# Nanobody variants against a DUF3168 domain-containing protein

The target is a DUF3168 domain-containing protein from Lactobacillales.

Target sequence: MIDLISELTTAFRTVVPESFYLKNNKETVIYPYLTFSYTGEPLAKNIKGFYLDVDIFDDNGKDNERIEQAMSQLVDFVDNDDNRIMTDELFIRFDYIKPNPIPTNSDTLQRRYAQIYVRADWRNK

Starting nanobody, numbered sequentially along the chain: QLQLVESGGGLVQAGGSMRLSCAASRNIIGLVLGWHRQAPGKQRELVAKIGNVNIKYADSVKGRFTISRDNTKNTVYLQMNSLKVEDTAVYYCAAKRGRNKDPYWGQGTQVTVSS

The two are predicted to dock like this:
């Protein structure tokens, strides 16, 4: 699990440099930033499926272009099979991404949400 | 639309080096870009490709060619070292944007390696 989280964090940082598991704990927050969490179940002995809940946050007032661009880049990353993760110990395949309806705009912070389904295969050592 | 412009081709002696550049007209984050080549009378073949996390090389160029990207300049590079006569071809830049989208191609640049 730590290896999965580490590899996902590294991959998401190629899209949004400020990417974090669960929450952004930095004292000085840099926007835009991405957070992700997961719910996983076993599919086979060495294979697990995960739904990732992914949020992108920005602080750009009423100008949504930057956060929409970040989400579009995430969609392109997930939707391109050549961006799968392959290490000696771990293979991660992104199966699909589903952007969901935008949360309410009650405050100054911009937010976009997507659900990503991934499958991970821990290669034998 | 995505436009790709190759540069850097020309004539070089065997054993020499050359760097190709491919400038994209817009942001390339999330995309997979690459180089293909076509020698006279042969099929176009993959040379190298680069995504956000993965790089792949054709076996014939491993250890001699290096692909890299600069997302701030929307540019992909192919550094070609230890060039051989069989590397002579037209080199094409290509970009793919997600599933179910056709690749976009540049017009190509000639690389000629003389013995």

All structures and binding effects described here are computed rather than measured.

## N54I

In the starting nanobody, which serves as the first reference, Asn54 of CDR2 hydrogen-bonds to the backbone of target Asp82 and Arg84. Replacing it with isoleucine is predicted to diminish binding, and the mutant cannot be placed reliably on the target. A likely reason is that a hydrocarbon side chain offers this target loop no hydrogen-bonding partner. Asn54 stays.

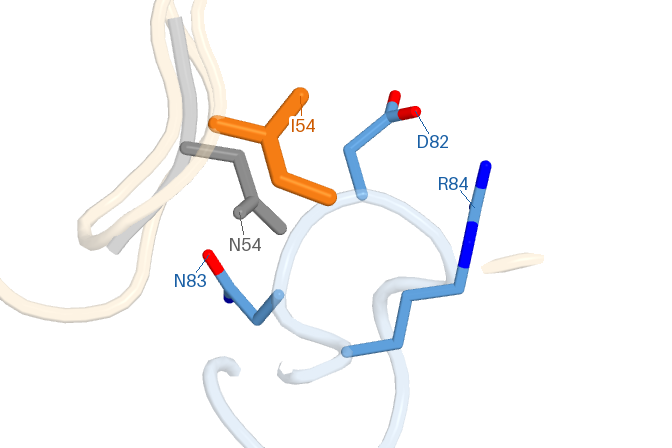
N54I beside target Asp82, Asn83 and Arg84, with the old side chain in gray, the new one in orange and target residues in blue. Each close-up shows one of several predicted models, with close polar atoms joined by dashes; only those that persist from model to model count as bonds in the text.

## L31D+V32N

In CDR1, Leu31 rests against target Asp76, and Val32 against target Asn80 and Asp82. With aspartate and asparagine in their places, predicted affinity is far lower. No dependable binding geometry emerges. The new carboxylate may be repelled by target Asp76, although the two mutations cannot be judged separately.

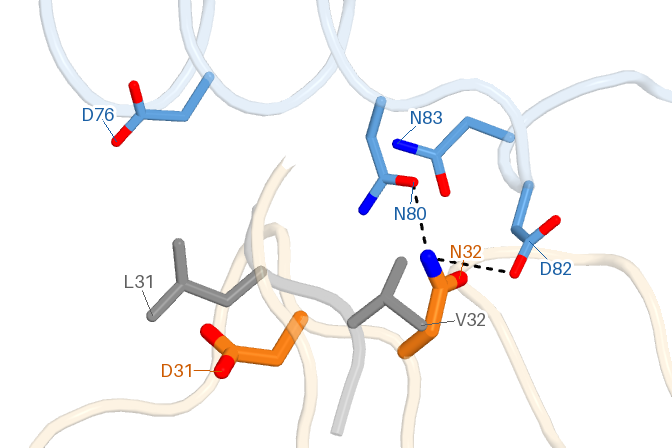
L31D+V32N with target Asp76, Asn80, Asp82 and Asn83.

## G30Y

Gly30 of CDR1 uses its backbone to hydrogen-bond to target Asn83. When it becomes tyrosine, the modelled interface deteriorates sharply. The mutant's position on the target is uncertain, but an aromatic ring probably finds no room where the binder's main chain approaches so closely.

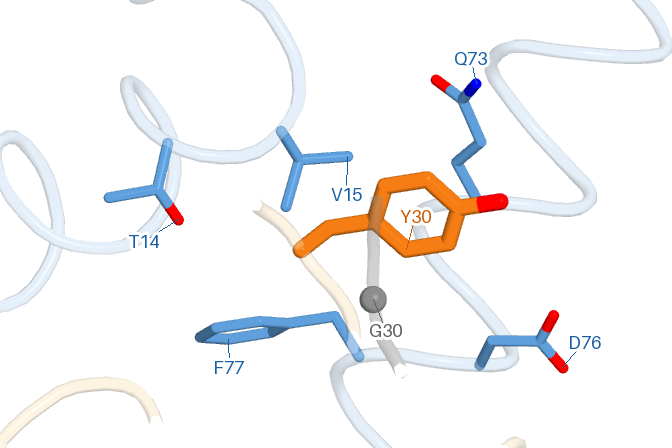
G30Y among target Thr14, Val15, Gln73, Asp76 and Phe77.

## N27D

Asn27 in CDR1 forms a hydrogen bond with Gln73 on a target helix. Changing it to aspartate is predicted to boost binding. Asp27 keeps that bond, lies against Gln73 and also hydrogen-bonds to target Gln69. Aspartate has nearly the shape of asparagine, but both of its side-chain oxygens accept hydrogen bonds, which may suit the neighbouring glutamine amides. This mutant becomes the reference.

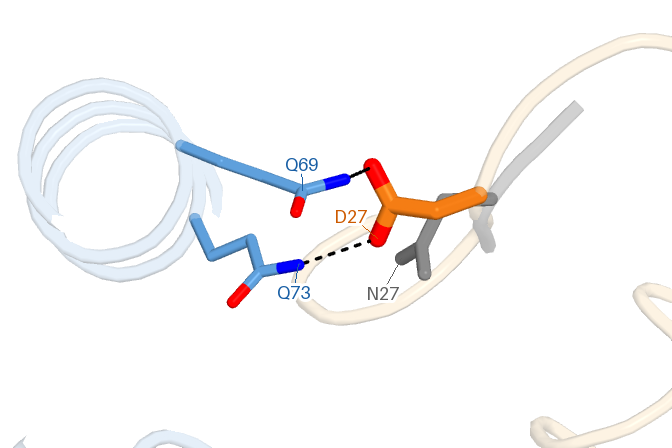
N27D facing target Gln69 and Gln73.

## V53L

In the reference, Val53 of CDR2 sits against target Asn83. Lengthening it to leucine is predicted to be helpful. Leu53 contacts target Ala11, Phe77 and Arg84 as well as Asn83. Its extra reach appears to cover nonpolar surface where the target's helices meet the loop. V53L is carried forward alongside N27D.

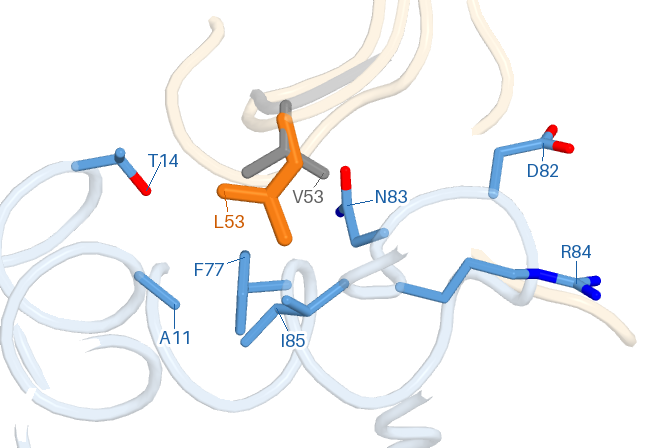
V53L with target Ala11, Phe77, Asn83, Arg84 and their neighbours.

## G51N+R99K

Gly51 of CDR2 only grazes target Asn83. Arg99 of CDR3 is much more engaged, forming salt bridges with target Asp79 and Asp81 and hydrogen bonds to the backbone of target Asp79 and Asp95. Substituting asparagine and lysine, respectively, is predicted to diminish binding greatly.

Lys99 holds only target Asp81, while Asn51 presses against target Asp82 and Asn83. Binder Gly30 loses its backbone bonds to target Asn80 and Asn83, although binder Leu53 and Arg97 gain hydrogen bonds. Lysine seems unable to reproduce the network of arginine's broad guanidinium group, but crowding at position 51 could also contribute. Neither mutation is kept.

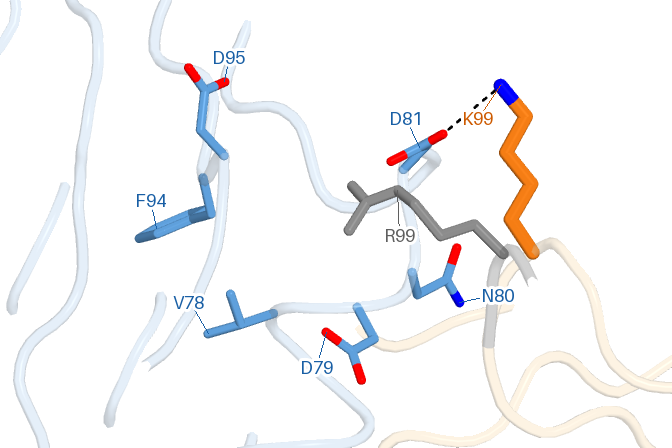
R99K with target Asp79, Asp81, Phe94 and Asp95.

## N52V

Asn52 in CDR2 hydrogen-bonds to both the side chain and backbone of target Thr14, touches target Phe77, and bonds through its own backbone to target Asn83. Valine here is predicted to be very harmful. The mutant yields no trustworthy complex, plausibly because valine lacks the amide that engages Thr14.

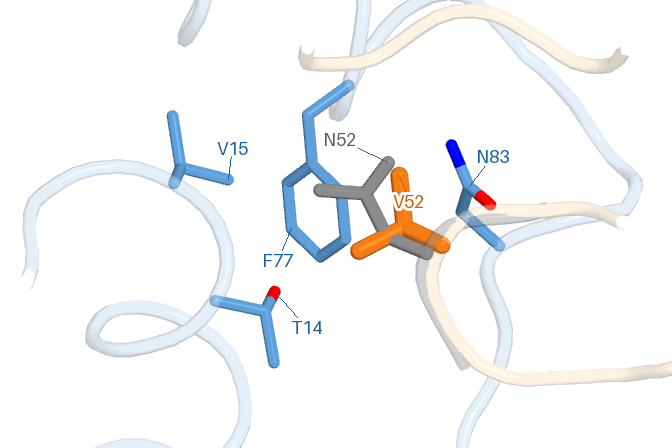
N52V near target Thr14, Val15, Phe77 and Asn83.

## R99Y

This mutation puts tyrosine in place of binder Arg99, the salt-bridge partner of target Asp79 and Asp81. Predicted affinity is much lower, and the binding mode is unresolved. Because nothing else changes, the loss traces to position 99, where a neutral ring is presumably a poor match for an acidic patch.

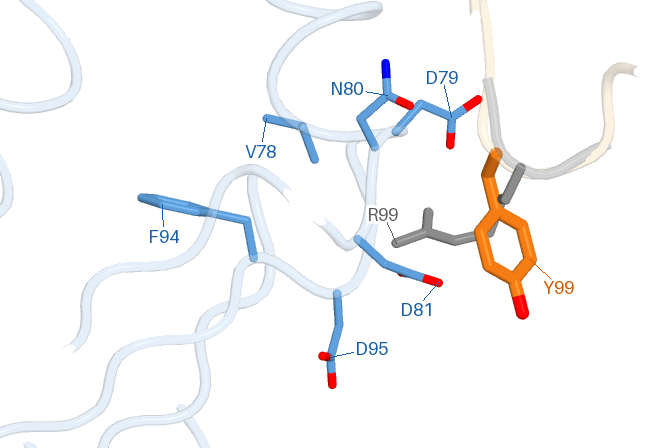
R99Y, laid onto the reference pose, with target Asp79, Asp81, Phe94 and Asp95.

## N52T+L53N

Threonine replaces binder Asn52, which bonds to target Thr14, and asparagine replaces binder Leu53, which contacts target Ala11, Phe77, Asn83 and Arg84. The modelled interface deteriorates markedly.

Thr52 still lies against target Thr14 and Phe77 and bonds to Asn83, but the hydrogen bonds to Thr14 are gone. Asn53 merely brushes target Arg84, Ile85 and Met86, and binder Asp27 and Arg99 also lose contacts. Both the missing bonds and the lost nonpolar packing may matter.

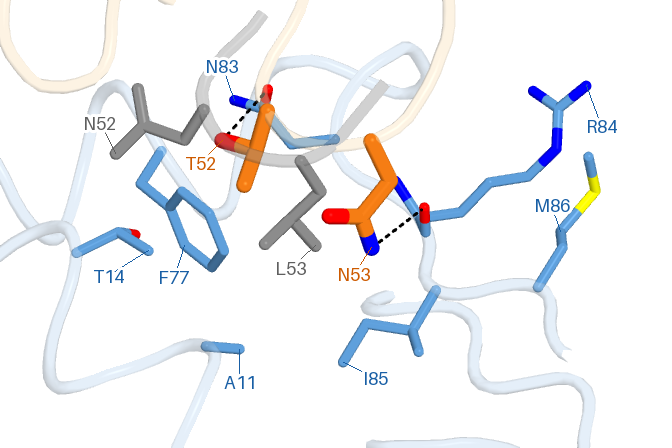
N52T+L53N with target Ala11, Thr14, Phe77 and Asn83 through Met86.

## I29Q

Ile29 of CDR1 nestles against target Val15 and Gln73. Glutamine at this position gives far lower predicted affinity. Gln29 keeps the Gln73 contact and hydrogen-bonds to the backbone of target Thr14 and Val15, but it no longer packs against Val15, and binder Asp27 and Arg99 lose some packing too. New hydrogen bonds need not repay the loss of a hydrophobic contact, perhaps because a polar group must shed water to form them.

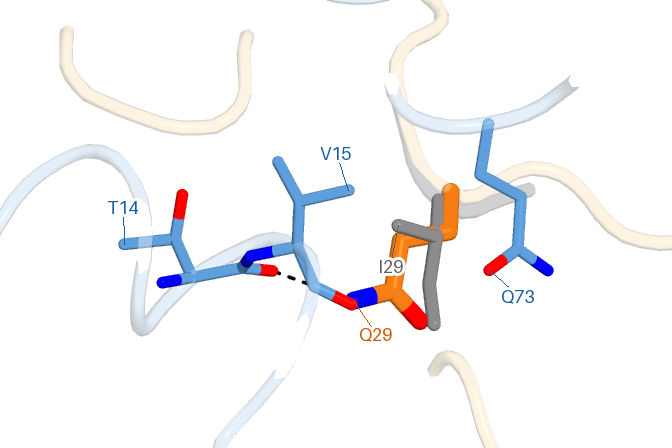
I29Q beside target Thr14, Val15 and Gln73.

## G30N

In the current reference, the backbone of binder Gly30 bonds to target Asn80 and Asn83. Introducing asparagine is predicted to be strongly harmful. Asn30 retains the Asn80 bond, touches target Phe77 and bonds to the backbone of target Gln73, but gives up Asn83. Nearby, binder Asp27 loses target Gln69 and binder Ile29 loses target Val15. Together with G30Y, this suggests that a side chain here disturbs the seating of CDR1.

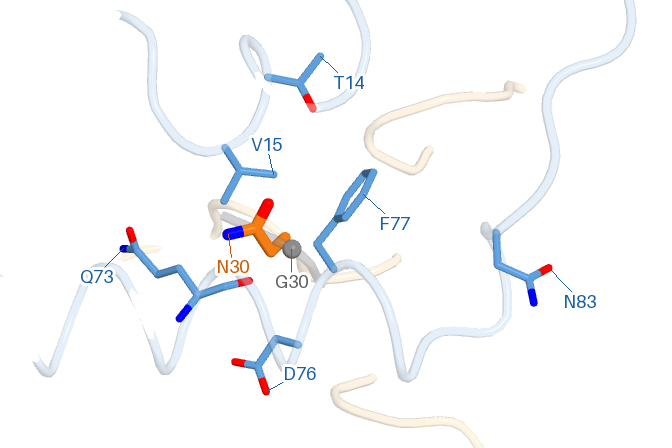
G30N with target Val15, Gln73, Phe77 and Asn83.

## I29L+G51H

Binder Ile29, in contact with target Val15 and Gln73, becomes leucine, while binder Gly51, at the edge of target Asn83, becomes histidine. The pair is predicted to diminish binding severely. With no reliable structure, contacts cannot show whether the altered branching at position 29 or the added bulk at position 51 is responsible.

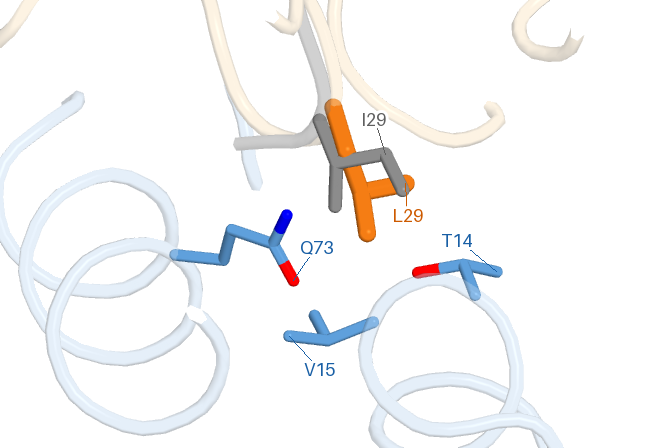
I29L, superimposed on the reference pose, with target Thr14, Val15 and Gln73.

## L53R

Binder Leu53 spans target Ala11, Phe77, Asn83 and Arg84. With arginine in its place, predicted affinity is lower. Arg53 makes only a glancing contact with target Thr10, and binder Asn52 loses its bond to the backbone of target Thr14. This partly nonpolar site apparently suits leucine better than a long, charged side chain, and Leu53 is retained.

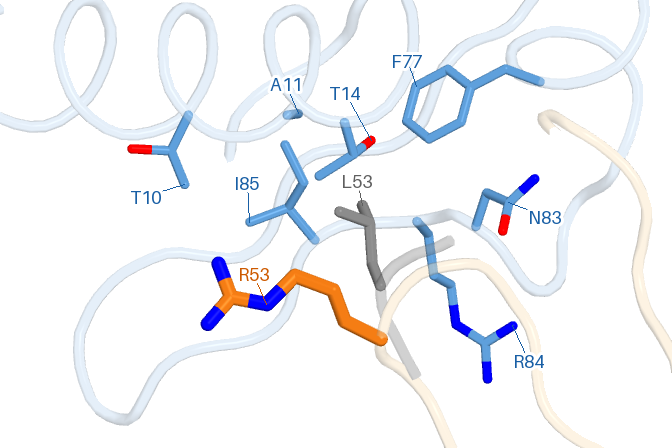
L53R with target Thr10, Ala11, Thr14, Phe77, Asn83 and Arg84.

## K96S+R97S

In CDR3, Lys96 lightly touches target Asn80, and Arg97 forms a salt bridge with target Asp76. When both become serine, the modelled interface improves.

Ser96 hydrogen-bonds to target Asn80 through both its backbone and its hydroxyl group. Ser97 only skims target Asp76, Asp79 and Asn80, and binder Arg99 loses a bond to the Asp79 backbone. A closer fit around Asn80 may outweigh the lost salt bridge, although neither serine is tested alone. Both mutations join the reference.

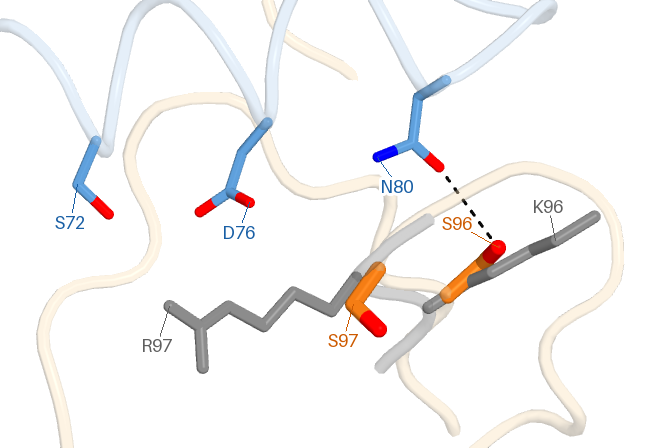
K96S+R97S near target Ser72, Asp76 and Asn80.

## L31T+R99H

Binder Leu31 leans on target Asp76. Binder Arg99 pairs with target Asp79 and Asp81 and now bonds to the backbone of target Val78, Phe94 and Asp95. Changing them to threonine and histidine, respectively, makes predicted affinity far lower. No convincing arrangement is found. Histidine is shorter than arginine and mostly uncharged at neutral pH, so it probably cannot sustain that network, though L31T may add to the loss.

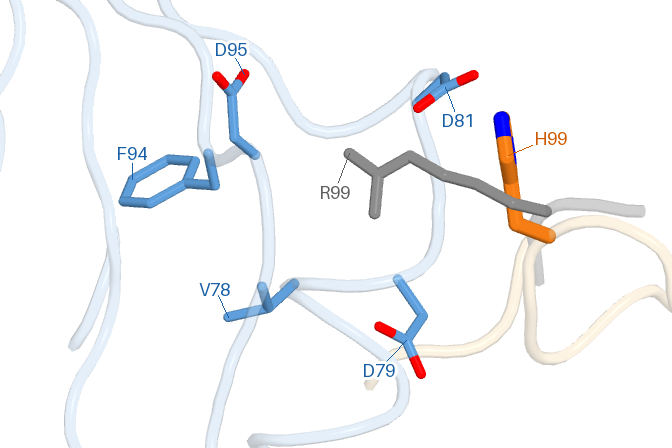
R99H with target Val78, Asp79, Asp81, Phe94 and Asp95.

## G51L

Binder Gly51, which has only marginal contact with target Asn83, is changed to leucine. The mutation is predicted to be highly harmful, and the nanobody's placement becomes uncertain. Glycine may leave room for the target loop or allow a backbone shape that CDR2 needs. Either explanation also fits the double mutants containing G51N and G51H.

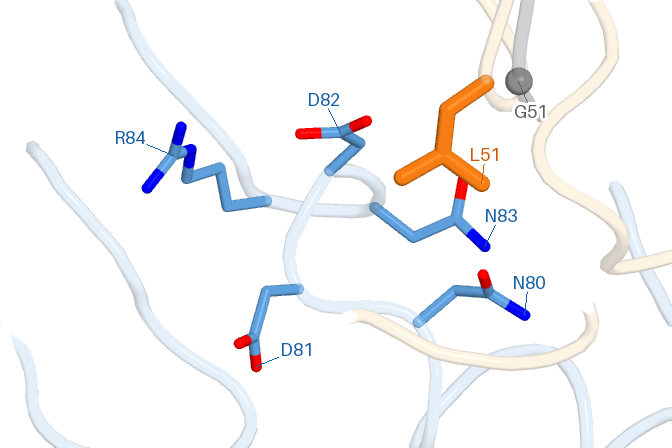
G51L, overlaid on the reference pose, with target Asn80 through Arg84.

## G98L+R99K

Leucine replaces Gly98 of CDR3, which just reaches target Asp79 and Asn80, and lysine replaces binder Arg99 opposite target Asp79 and Asp81. The modelled interface deteriorates greatly, leaving no credible complex to inspect. The result agrees with the other mutants lacking Arg99, but a bulkier, less flexible residue 98 could also be at fault. The reference is unchanged.

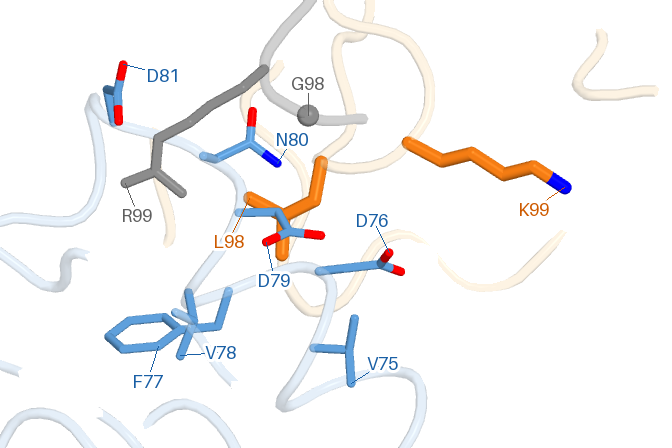
G98L+R99K, laid onto the reference pose, with target Val75 through Asp81.

## N27D+V53L+K96S+R97S

The best design of the series combines these four mutations. Its predicted affinity is far higher than that of the starting nanobody, and its interface is modelled with moderate confidence.

Final sequence: QLQLVESGGGLVQAGGSMRLSCAASRDIIGLVLGWHRQAPGKQRELVAKIGNLNIKYADSVKGRFTISRDNTKNTVYLQMNSLKVEDTAVYYCAASSGRNKDPYWGQGTQVTVSS

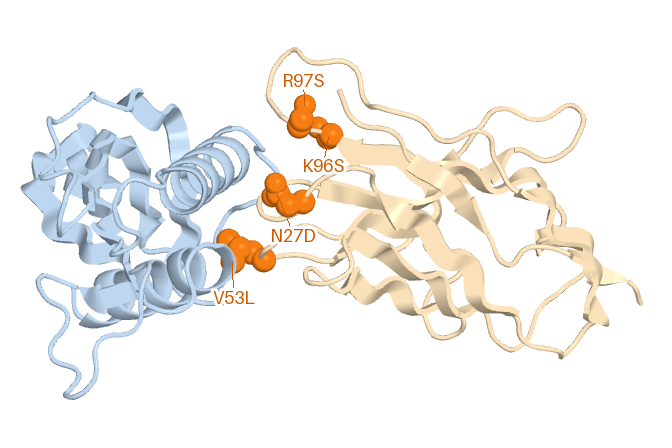
The final complex, with the target in pale blue, the binder in pale orange and the side chains that differ from the start as orange spheres.

## What this target wants from a binder

The predictions favor a binder that engages both the target's helical surface around Thr14, Gln73 and Phe77 and its largely acidic stretch from Asp79 to Arg84.

In CDR1, they favor aspartate at position 27 for target Gln69 and Gln73, isoleucine at 29 against target Val15, and glycine at 30 for a close backbone approach. Nonpolar Leu31 and Val32 are preferred to the polar pair tried, and binder Arg26 supplies a salt bridge to target Asp76 in the final model.

In CDR2, the preferred pattern is glycine at 51, hydrogen-bonding asparagines at 52 and 54, and a leucine between them that reaches target Ala11 and Phe77. Binder Lys49 pairs with target Asp82. In CDR3, serines at 96 and 97 are favored as a pair, with Ser96 bonding to target Asn80, while Arg99 joins target Asp79, Asp81 and the nearby backbone.

The models argue against adding side chains at binder positions 30 and 51, placing polar or charged residues at 29 and 53, making 52 or 54 hydrophobic, and replacing Arg99.